The surface that this nanobody covered on its target, a probable inactive acireductone dioxygenase from Chromadorea, was made mostly of loops and short stretches of strand. One segment ran from a pair of glutamates through a serine, a cysteine, an isoleucine and an alanine to another glutamate, offering both negative charge and exposed backbone. Beside it lay a histidine-bearing loop and a small patch of mixed charge. All structures and outcomes described here came from computation, and no affinity was measured.

Target sequence: MVQIWQMEAYPCGDPRLPHHLFPPKMINPDELAKRTGTLYWKLDVSDQIGLSKRLTLLKKERSFKREDVFTLDAETTANFQDKIEELFEESCIAEDQARMIIDGCAYYDVEDKDGNWVRILCENGDLILIPAHTNFRFTTTPKNFVKMRRFFKDTENNTD

Starting nanobody: QVQLVESGGGLVQAGGSLRLSCAASGRTSDVAAYGWFRQAPGKERDIVAAILVRYGKTYYADSVKGRFTISRDNAKNTVYLQMNSLKPEDTAVYYCNAARVWTRRYEGSGSWGQGTQVTVSS

The predicted pose of the binder on its target:
């Protein structure tokens, strides 16, 4: 079961720690969707046919036209600390985006309409969709390793 | 694809107030955030304030916090900057920006207006 919890907006200390509230406030994928619009699926990465089918449908439904493979690894990534600090900066995009974890793990934090922050522990086979205009931020766990596929709409027809 | 027109600049004495307007038109559904930036002569263009479209969350540079207020009228697609307690160091050309991608380090990408001059005399 995916682990999702409410956290403070500005976590003290290392962002890569879990930063549970006290007492912990766990939520499920339905509450995540209700509060933030963020959608979650668990995919079987070892089932290549089923995976490909599911991703093709998602790309069609959401008009994703581009993708990349993103890897962040403290042992191999140049300037890892600078990159992780940059990625934890609060961000917002005027299009839907999706992320699928294919190895390692990471946190995605999303802000709800009341200004509360929710942290998602994303692990192998987890797929999330963050809707347009959602404030989010990203970090690893203390394992400092994640590999993921990132999906984007084709924005080359729209000037930024 | 987003056009921005600033207005409301002018000459004002220190301690005075001005309200800038930025009228947005075009593909405004592609905007995640609007920002006001300013550029004094010989200086880089710096962020002043930002407002996120979805929830109206606002951000301010430390130098203007408590004195300036950014707001947005959704019906008119217009972003405002209320500037109070103006100081000579606020003198600059003020620019409106519309960004499809916003980060906390809002550095201005996407569409810009033409700018409006604000001059604060001592």
């Amino acid at each position: 079961m995916v682990q999702i919890w409410q956290m403070e907006a500005y976590p003290c200390g290392d962002p890569r720690l879990p930063h549970h509230l006290f007492p912990p406030k766990m939520i499920n994928p339905d509450e995540l969707a209700k509060r933030t619009g963020t959608l979650y699926w668990k995919l079987d990465v070892s089932d290549q046919i089923g995976l490909s089918k599911r991703l093709t449908l998602l790309k069609k439904e959401r008009s994703f036209k581009r993708e990349d493979v993103f890897t962040l690894d403290a042992e191999t990534t140049a300037n890892f600390q600078d990159k992780i600090e940059e990625l934890f900066e609060e961000s917002c995009i005027a299009e839907d985006q999706a992320r699928m974890i294919i190895d390692g793990c990471a946190y995605y934090d999303v802000e709800d309409k009341d200004g509360n922050w929710v942290r998602i522990l994303c692990e192998n086979g987890d797929l999330i969709l963050i809707p347009a205009h959602t404030n989010f931020r990203f970090t690893t766990t203390p394992k400092n390793f994640v590999k993921m596929r990132r999906f984007f709409k084709d924005t080359e027809n729209n000037t930024d | 694809q987003v056009q921005l027109v600033e207005s409301g600049g002018g000459l004002v004495q220190a301690g005075g107030s001005l309200r800038l307007s930025c009228a947005a038109s075009g593909r405004t559904s592609d905007v995640a955030a609007y920002g006001w930036f300013r550029q004094a002569p010989g200086k880089e263009r710096d962020i002043v304030a930002a407002i996120l479209v979805r929830y109206g969350k606002t951000y301010y540079a430390d130098s203007v916090k408590g004195r300036f207020t950014i707001s947005r009228d959704n019906a008119k697609n217009t972003v405002y900057l209320q500037m109070n307690s103006l100081k000579p160091e606020d003198t600059a050309v003020y620019y409106c920006n519309a960004a499809r991608v916003w980060t906390r380090r809002y550095e201005g990408s996407g569409s810009w207006g033409q700018g409006t001059q604000v001059t604060v005399s001592s």

Residues are numbered sequentially along each chain, without an antibody numbering scheme. In the starting model, the binder's CDR3 paired backbone to backbone with the target: Arg100, Trp102 and Arg104 hydrogen-bonded to target Ala94, Cys92 and Glu90, respectively. Binder Arg100 and Arg105 added salt bridges to target Glu95 and Glu89. From CDR2, Lys57 paired with target Glu90 and Glu111, while Arg54 reached target His133 and Thr134. Each trial edited the best design so far, called the parent, and was judged against it.

Trial 1 made R27Y/A32G in CDR1. Binder Arg27 had no stable contact, whereas Ala32 rested against target Cys92, Ile93 and Ala94. Owing to these edits, the complex was predicted to weaken greatly. The variant could not be placed reliably on the target. Glycine removes a packing methyl group and loosens the backbone, a plausible cause, although the edit at position 27 may also have contributed.

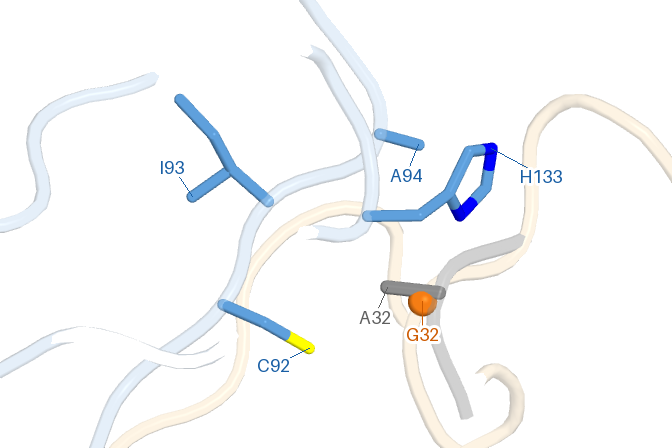
A32G beside target Cys92, Ile93, Ala94 and His133, with the old side chain in gray, the new one in orange and target residues in blue. Each close-up shows one of several predicted models, with close polar atoms joined by dashes; some don't hold up in repeat predictions, and the text doesn't count them.

Trial 2 made V53T/T103Y. Binder Val53 had no consistent partner, and Thr103 only grazed target Glu90 and Ser91. When the pair was applied, contact with the target was expected to strengthen, and this design became the parent. Thr53, similar in shape to valine but carrying a hydroxyl, hydrogen-bonded to target His133. The longer Tyr103 lay against target Ser91 and hydrogen-bonded to Thr159. Binder Leu52 and Tyr59 also gained contacts with target Asn135, and Arg104 settled against target Glu90, though Trp102 stopped packing against target Cys92. Either new hydroxyl could have helped, so neither edit earned sole credit.

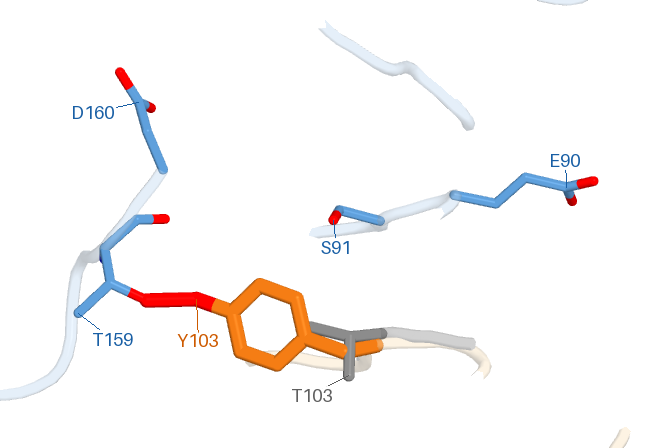
T103Y with target Glu90, Ser91, Thr159 and Asp160.

Trial 3 made Y59F/R104S. Both binder residues lay against target Glu90: Tyr59 hydrogen-bonded to it and to target Asn135, while Arg104 gave it a salt bridge and a backbone hydrogen bond. Our model suggested that the edits severely hindered recognition of the target. Ser104 kept the backbone bond and the packing but lost the salt bridge, and Phe59 merely brushed Glu90. Binder Ala32 also lost contact with target Ala94. Taking two polar partners from one carboxylate was probably costly.

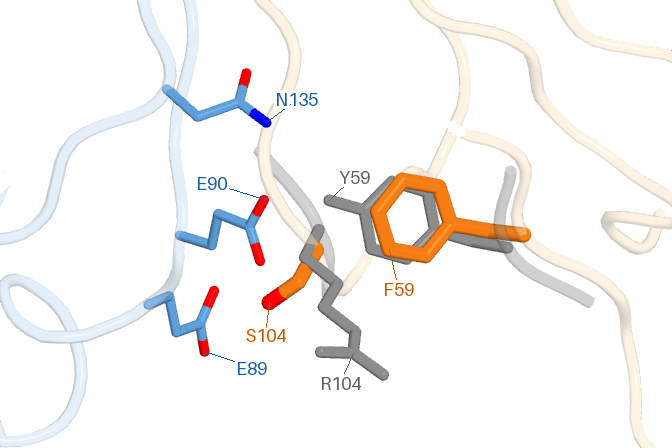
Y59F/R104S with target Glu89, Glu90 and Asn135.

Trial 4 made L52A/Y103F. Binder Leu52 had leaned on target Asn135, and Tyr103 had engaged target Ser91 and Thr159. With these edits, the modelled complex weakened sharply, and no dependable binding arrangement emerged. Alanine shortens a packing side chain and phenylalanine lacks the hydrogen-bonding hydroxyl, so either loss might have mattered.

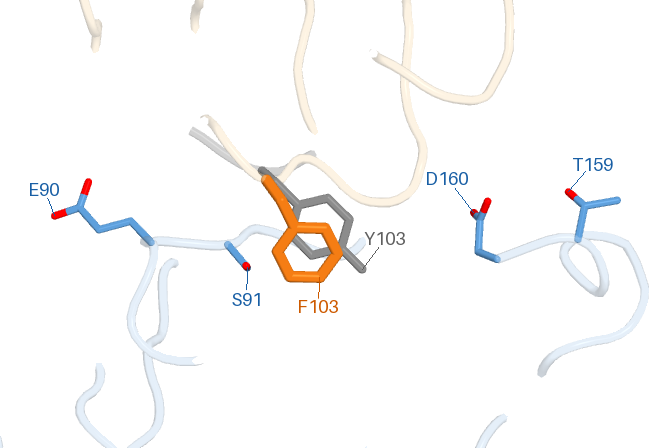
Y103F near target Glu90, Ser91, Thr159 and Asp160.

Trial 5 made the single edit Y55G in CDR2, where the tyrosine rested on target Lys113. Once it was applied, predicted binding became far weaker. Gly55 held no stable contact. Binder Leu52 and Tyr59 also let go of target Asn135, and Arg104 lost its salt bridge to target Glu90. An aromatic ring suits the aliphatic stem of a lysine, but the wider losses suggested that glycine also unsettled the loop.

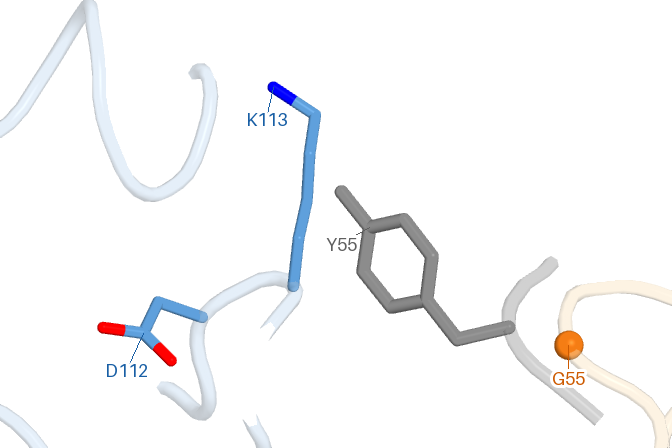
Y55G beside target Asp112 and Lys113.

Trial 6 made S29L/Y55V. Binder Ser29 had skimmed target Ala94 and His133, and Tyr55 had covered target Lys113. The model indicated that this pair strongly impaired recognition, and it gave no trustworthy placement of the binder. Valine may have been too short to replace the ring, though the bulkier leucine could not be cleared of blame.

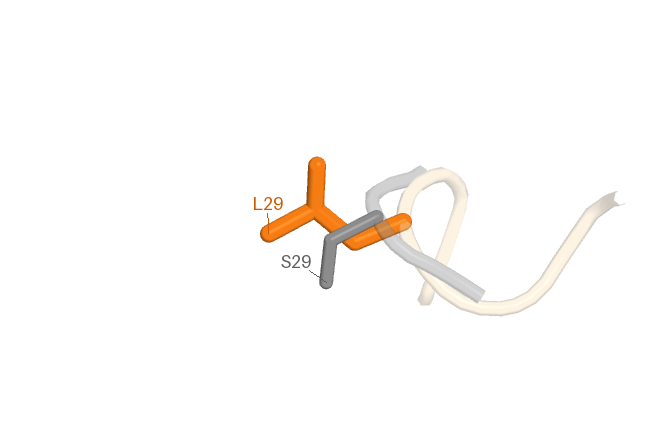
S29L, with no target residue near enough to be drawn.

Trial 7 made Y55G/Y103T, replacing one binder tyrosine that met target Lys113 and another that met target Ser91 and Thr159. As a result, the computed complex weakened. Gly55 had no lasting partner, and Thr103 only grazed target Glu90 and Ser91. Both contacts with target Asn135 disappeared, as did the packing of binder Lys57 against target Glu111, while Trp102 regained its packing against target Cys92. That recovery might explain why the penalty was smaller than for Y55G alone, but the contacts did not settle the matter.

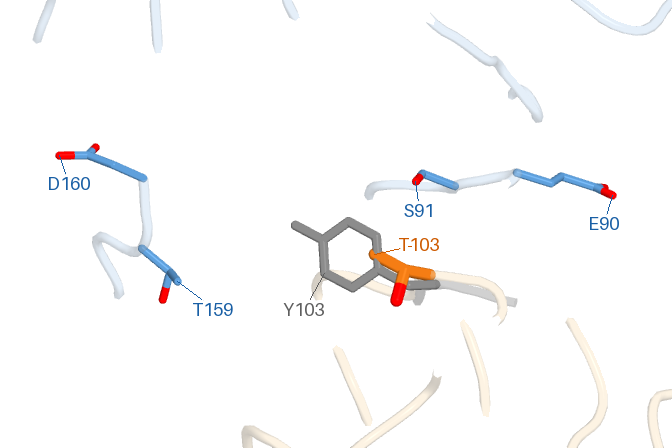
Y103T with target Glu90, Ser91, Thr159 and Asp160.

Trial 8 made Y103S/Y106F in CDR3. Binder Tyr103 had spanned target Ser91 and Thr159, while Tyr106 lightly touched target Glu86. When both edits were applied, contact with the target was expected to weaken. Ser103 still met Ser91 but no longer bonded to Thr159, and Phe106 had no consistent contact. Binder Leu52 and Tyr59 again lost target Asn135. Serine's short reach was one likely factor.

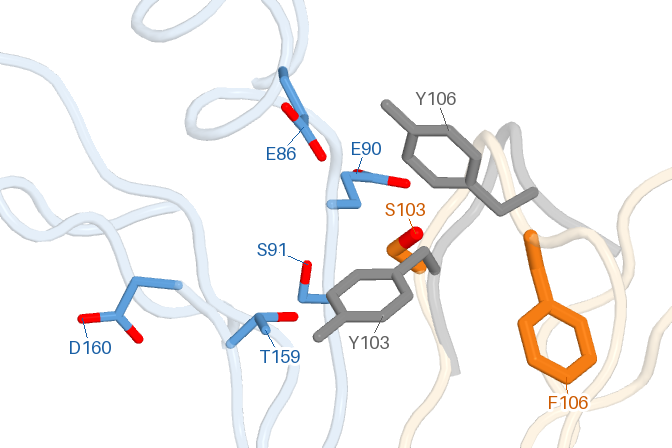
Y103S/Y106F with target Glu86, Glu90, Ser91 and Thr159.

Trial 9 made Y55D/Y103T, again removing the binder rings that lay on target Lys113 and Ser91, along with the bond to target Thr159. Our model suggested that recognition suffered badly, and no reliable complex was obtained. This variant differed from the milder one in trial 7 only by having aspartate instead of glycine at position 55. Although target Lys113 might seem to invite an acid, repulsion from its neighbors Glu111 and Asp112 may have dominated.

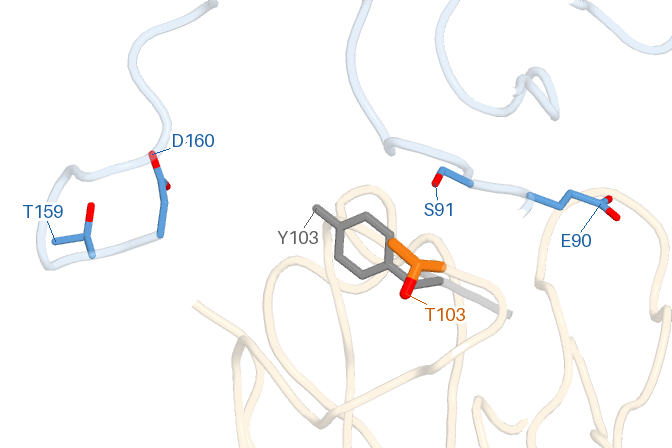
Y103T beside target Glu90, Ser91, Thr159 and Asp160.

Trial 10 made S29K/Y103D. Binder Ser29 had sat at the fringe of target Ala94 and His133, and Tyr103 had contacted target Ser91 and Thr159. Owing to the pair, the complex was predicted to weaken greatly. Lys29 remained as peripheral as the serine. Asp103 stayed against Ser91 without bonding to Thr159, and binder Tyr59 lost its bond to target Asn135. A carboxylate near target Glu90 and Asp160 was probably unfavorable, although it was not tested alone.

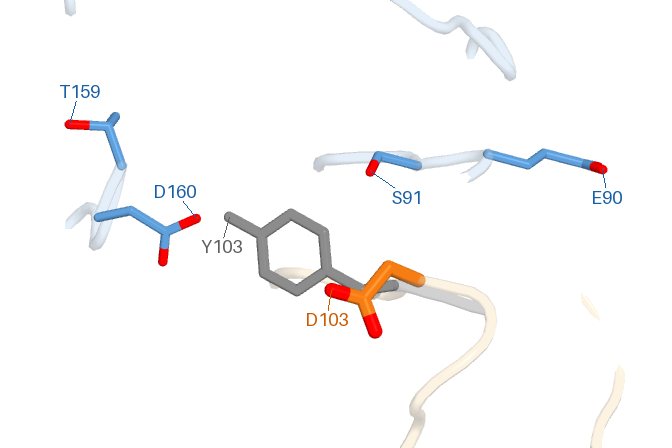
Y103D near target Glu90, Ser91, Thr159 and Asp160.

Trial 11 made L52Y/Y106N. Binder Leu52 had rested on target Asn135, and Tyr106 had brushed target Glu86. With these edits applied, predicted binding fell steeply, and the binder's position became uncertain. Because Tyr106 had touched so little, crowding by the new ring at position 52 seemed the likelier cause.

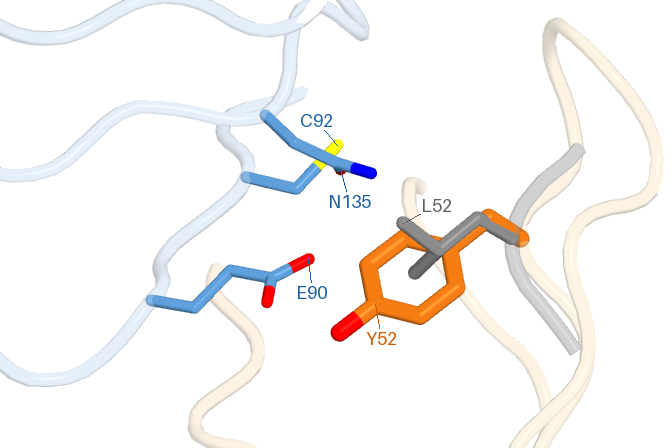
L52Y with target Glu90, Cys92 and Asn135.

Trial 12 made R54K/Y59K in CDR2. Binder Arg54 had lain against target His133 and hydrogen-bonded to Thr134, while Tyr59 had bonded to target Glu90 and Asn135. The model suggested that the two lysines greatly hindered recognition, leaving no credible pose to inspect. Lysine offers neither arginine's flat guanidinium group nor tyrosine's rigidly held hydroxyl, so positive charge was probably a poor substitute for shape at one or both sites.

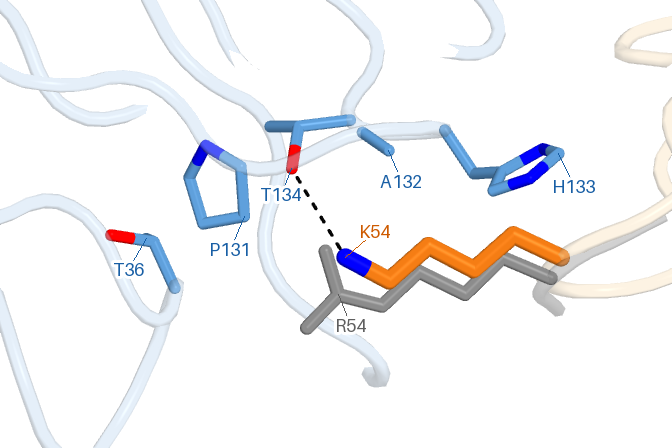
R54K among target Thr36, Pro131, Ala132, His133 and Thr134.

Trial 13 made Y55H/R100N. Binder Tyr55 had covered target Lys113. Binder Arg100 had a backbone bond to target Ala94, a salt bridge to Glu95 and packing against Thr155. Following these edits, the modelled complex was far weaker, and its geometry could not be assigned with confidence. Asparagine cannot keep a salt bridge, and histidine presents a smaller, more polar ring, so both edits were plausible causes.

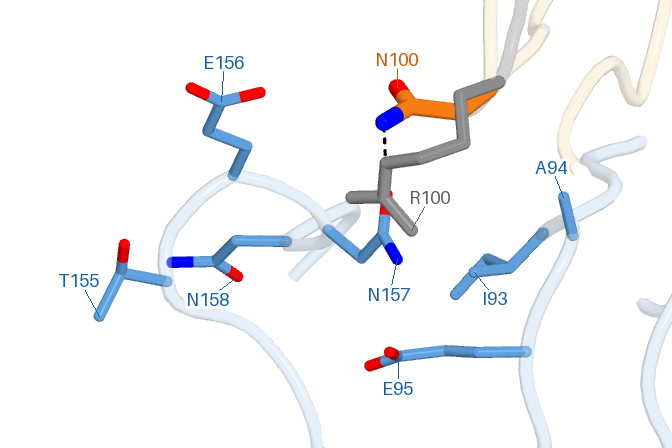
R100N near target Ile93, Ala94, Glu95 and Thr155.

Trial 14 made V101A alone, trimming a CDR3 side chain that sat against target Ile93. When it was applied, contact with the target was expected to weaken, and the design from trial 2 remained the parent. Ala101 still met Ile93, so the pattern of contacts did not explain the decline. The smaller side chain may simply have buried less hydrophobic surface.

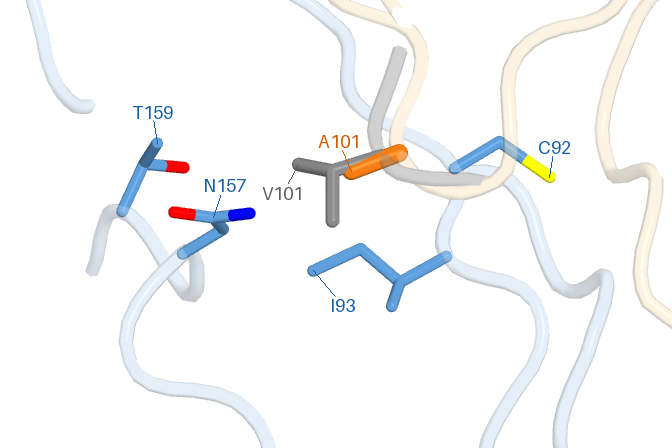
V101A with target Cys92, Ile93, Asn157 and Thr159.

Trial 15 made V101A/Y103K, replacing the binder valine on target Ile93 and the tyrosine that engaged target Ser91 and Thr159. Our model suggested that the pair enhanced recognition, and both edits passed into the new parent. Ala101 stayed on Ile93, while Lys103 only skimmed target Glu90 and Ser91. Since V101A alone had been unfavorable, the gain could be assigned to Y103K, at least alongside Ala101. Direct contacts did not account for it. Longer-range attraction to this acidic region was a reasonable inference, consistent with the poor showing of the Asp103 variant.

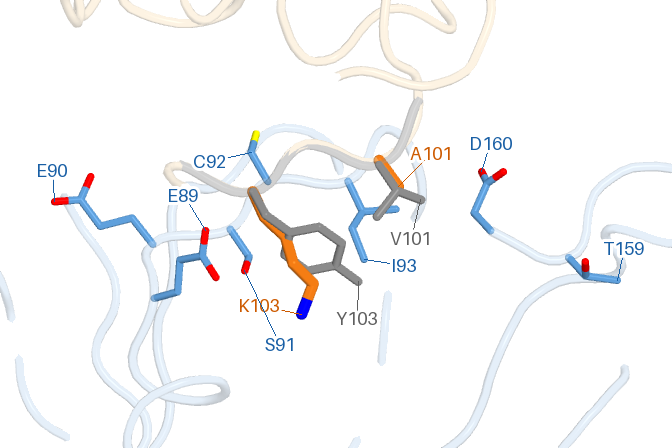
V101A/Y103K with target Glu89, Glu90, Ser91, Ile93 and Asp160.

Trial 16 made Y106R, at a binder tyrosine that had no stable target contact in this parent. Owing to this edit, the complex was predicted to strengthen, and the variant became the parent. Arg106 lay against target Glu86 and formed salt bridges with both Glu86 and Glu89. Binder Lys103 gained a hydrogen bond to target Ser91, while Arg105 gave up its packing against target Glu89. The benefit probably came from exchanging an idle ring for a long cation able to reach two carboxylates.

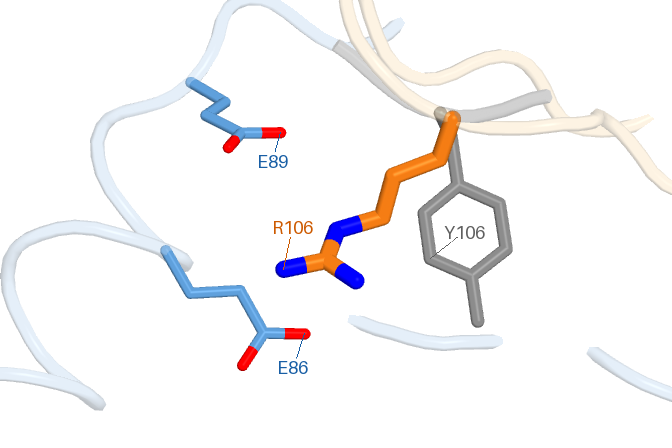
Y106R beside target Glu86 and Glu89.

Trial 17 made Y55D/R100L. Binder Tyr55 now rested on target Asp112 and Lys113. Binder Arg100 packed and formed salt bridges with target Glu95 and Asp154, besides its backbone bond to Ala94. When the edits were applied, binding was expected to be much weaker, and no reliable docking emerged. Adding an acid near Asp112 while removing a cation from two other target acids probably spoiled the charge match.

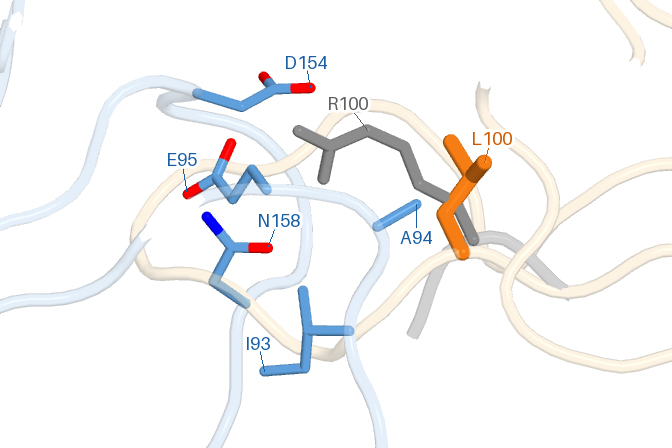
R100L, with the variant laid onto the parent's pose, near target Ile93, Ala94, Glu95 and Asp154.

Trial 18 made S29R/L52W. Binder Ser29 had by now a backbone hydrogen bond with target His133, and Leu52 still leaned on target Asn135. The model suggested that these larger residues severely hindered recognition, and it could not position the binder dependably. As with tyrosine earlier, a bulky ring may not have fitted at position 52, although Arg29 could also have interfered.

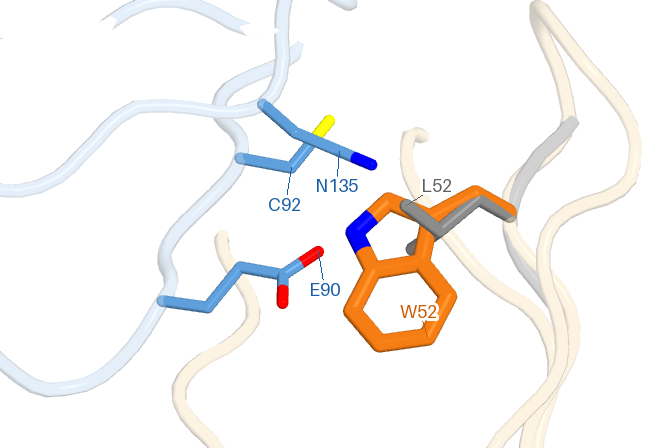
L52W with target Glu90, Cys92 and Asn135.

The best design overall was the one from trial 16, carrying V53T/V101A/T103K/Y106R relative to the start. Its interface was modelled with confidence, and its predicted binding was far better than that of the starting nanobody.

Final nanobody: QVQLVESGGGLVQAGGSLRLSCAASGRTSDVAAYGWFRQAPGKERDIVAAILTRYGKTYYADSVKGRFTISRDNAKNTVYLQMNSLKPEDTAVYYCNAARAWKRRREGSGSWGQGTQVTVSS

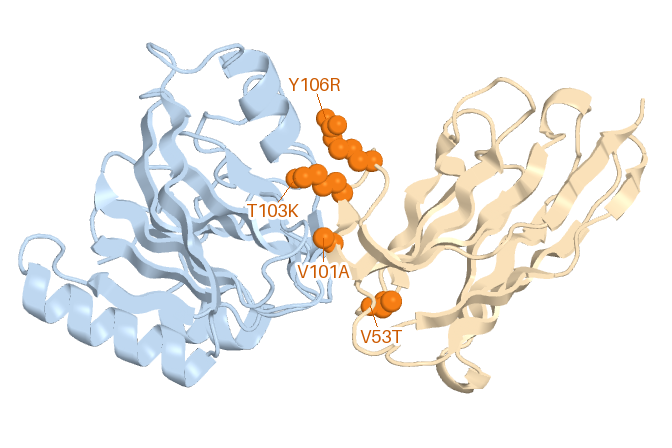
The whole final complex, with the target in pale blue, the binder in pale orange and the side chains that differ from the start as orange spheres.

Taken together, the predictions favored a positively charged CDR3 that paired its backbone with target Glu90, Cys92 and Ala94. Arginines at binder positions 100, 104 and 106 served the target's acids: the first met Glu95 and Asp154, the second Glu90, and the third Glu86 and Glu89. Lysine was preferred to tyrosine at binder position 103. Binder Trp102, Ala32 and a small hydrophobic residue at 101 covered the target strand, with valine favored over alanine in the only direct comparison.

In CDR2, the favored design kept a medium-sized Leu52 against target Asn135, hydrogen-bonding Thr53 and Arg54 at target His133 and Thr134, and an aromatic Tyr55 over target Lys113. Binder Lys57 and the hydroxyl of Tyr59 completed the polar partners of target Glu90. The predictions argued against removing the ring at binder position 55. Less certainly, because those edits came in pairs, they also disfavored acids at 55 or 103, much smaller or larger residues at 52, glycine at 32, bulky residues at 29, and replacing Tyr59 or the arginines at 54, 100 and 104.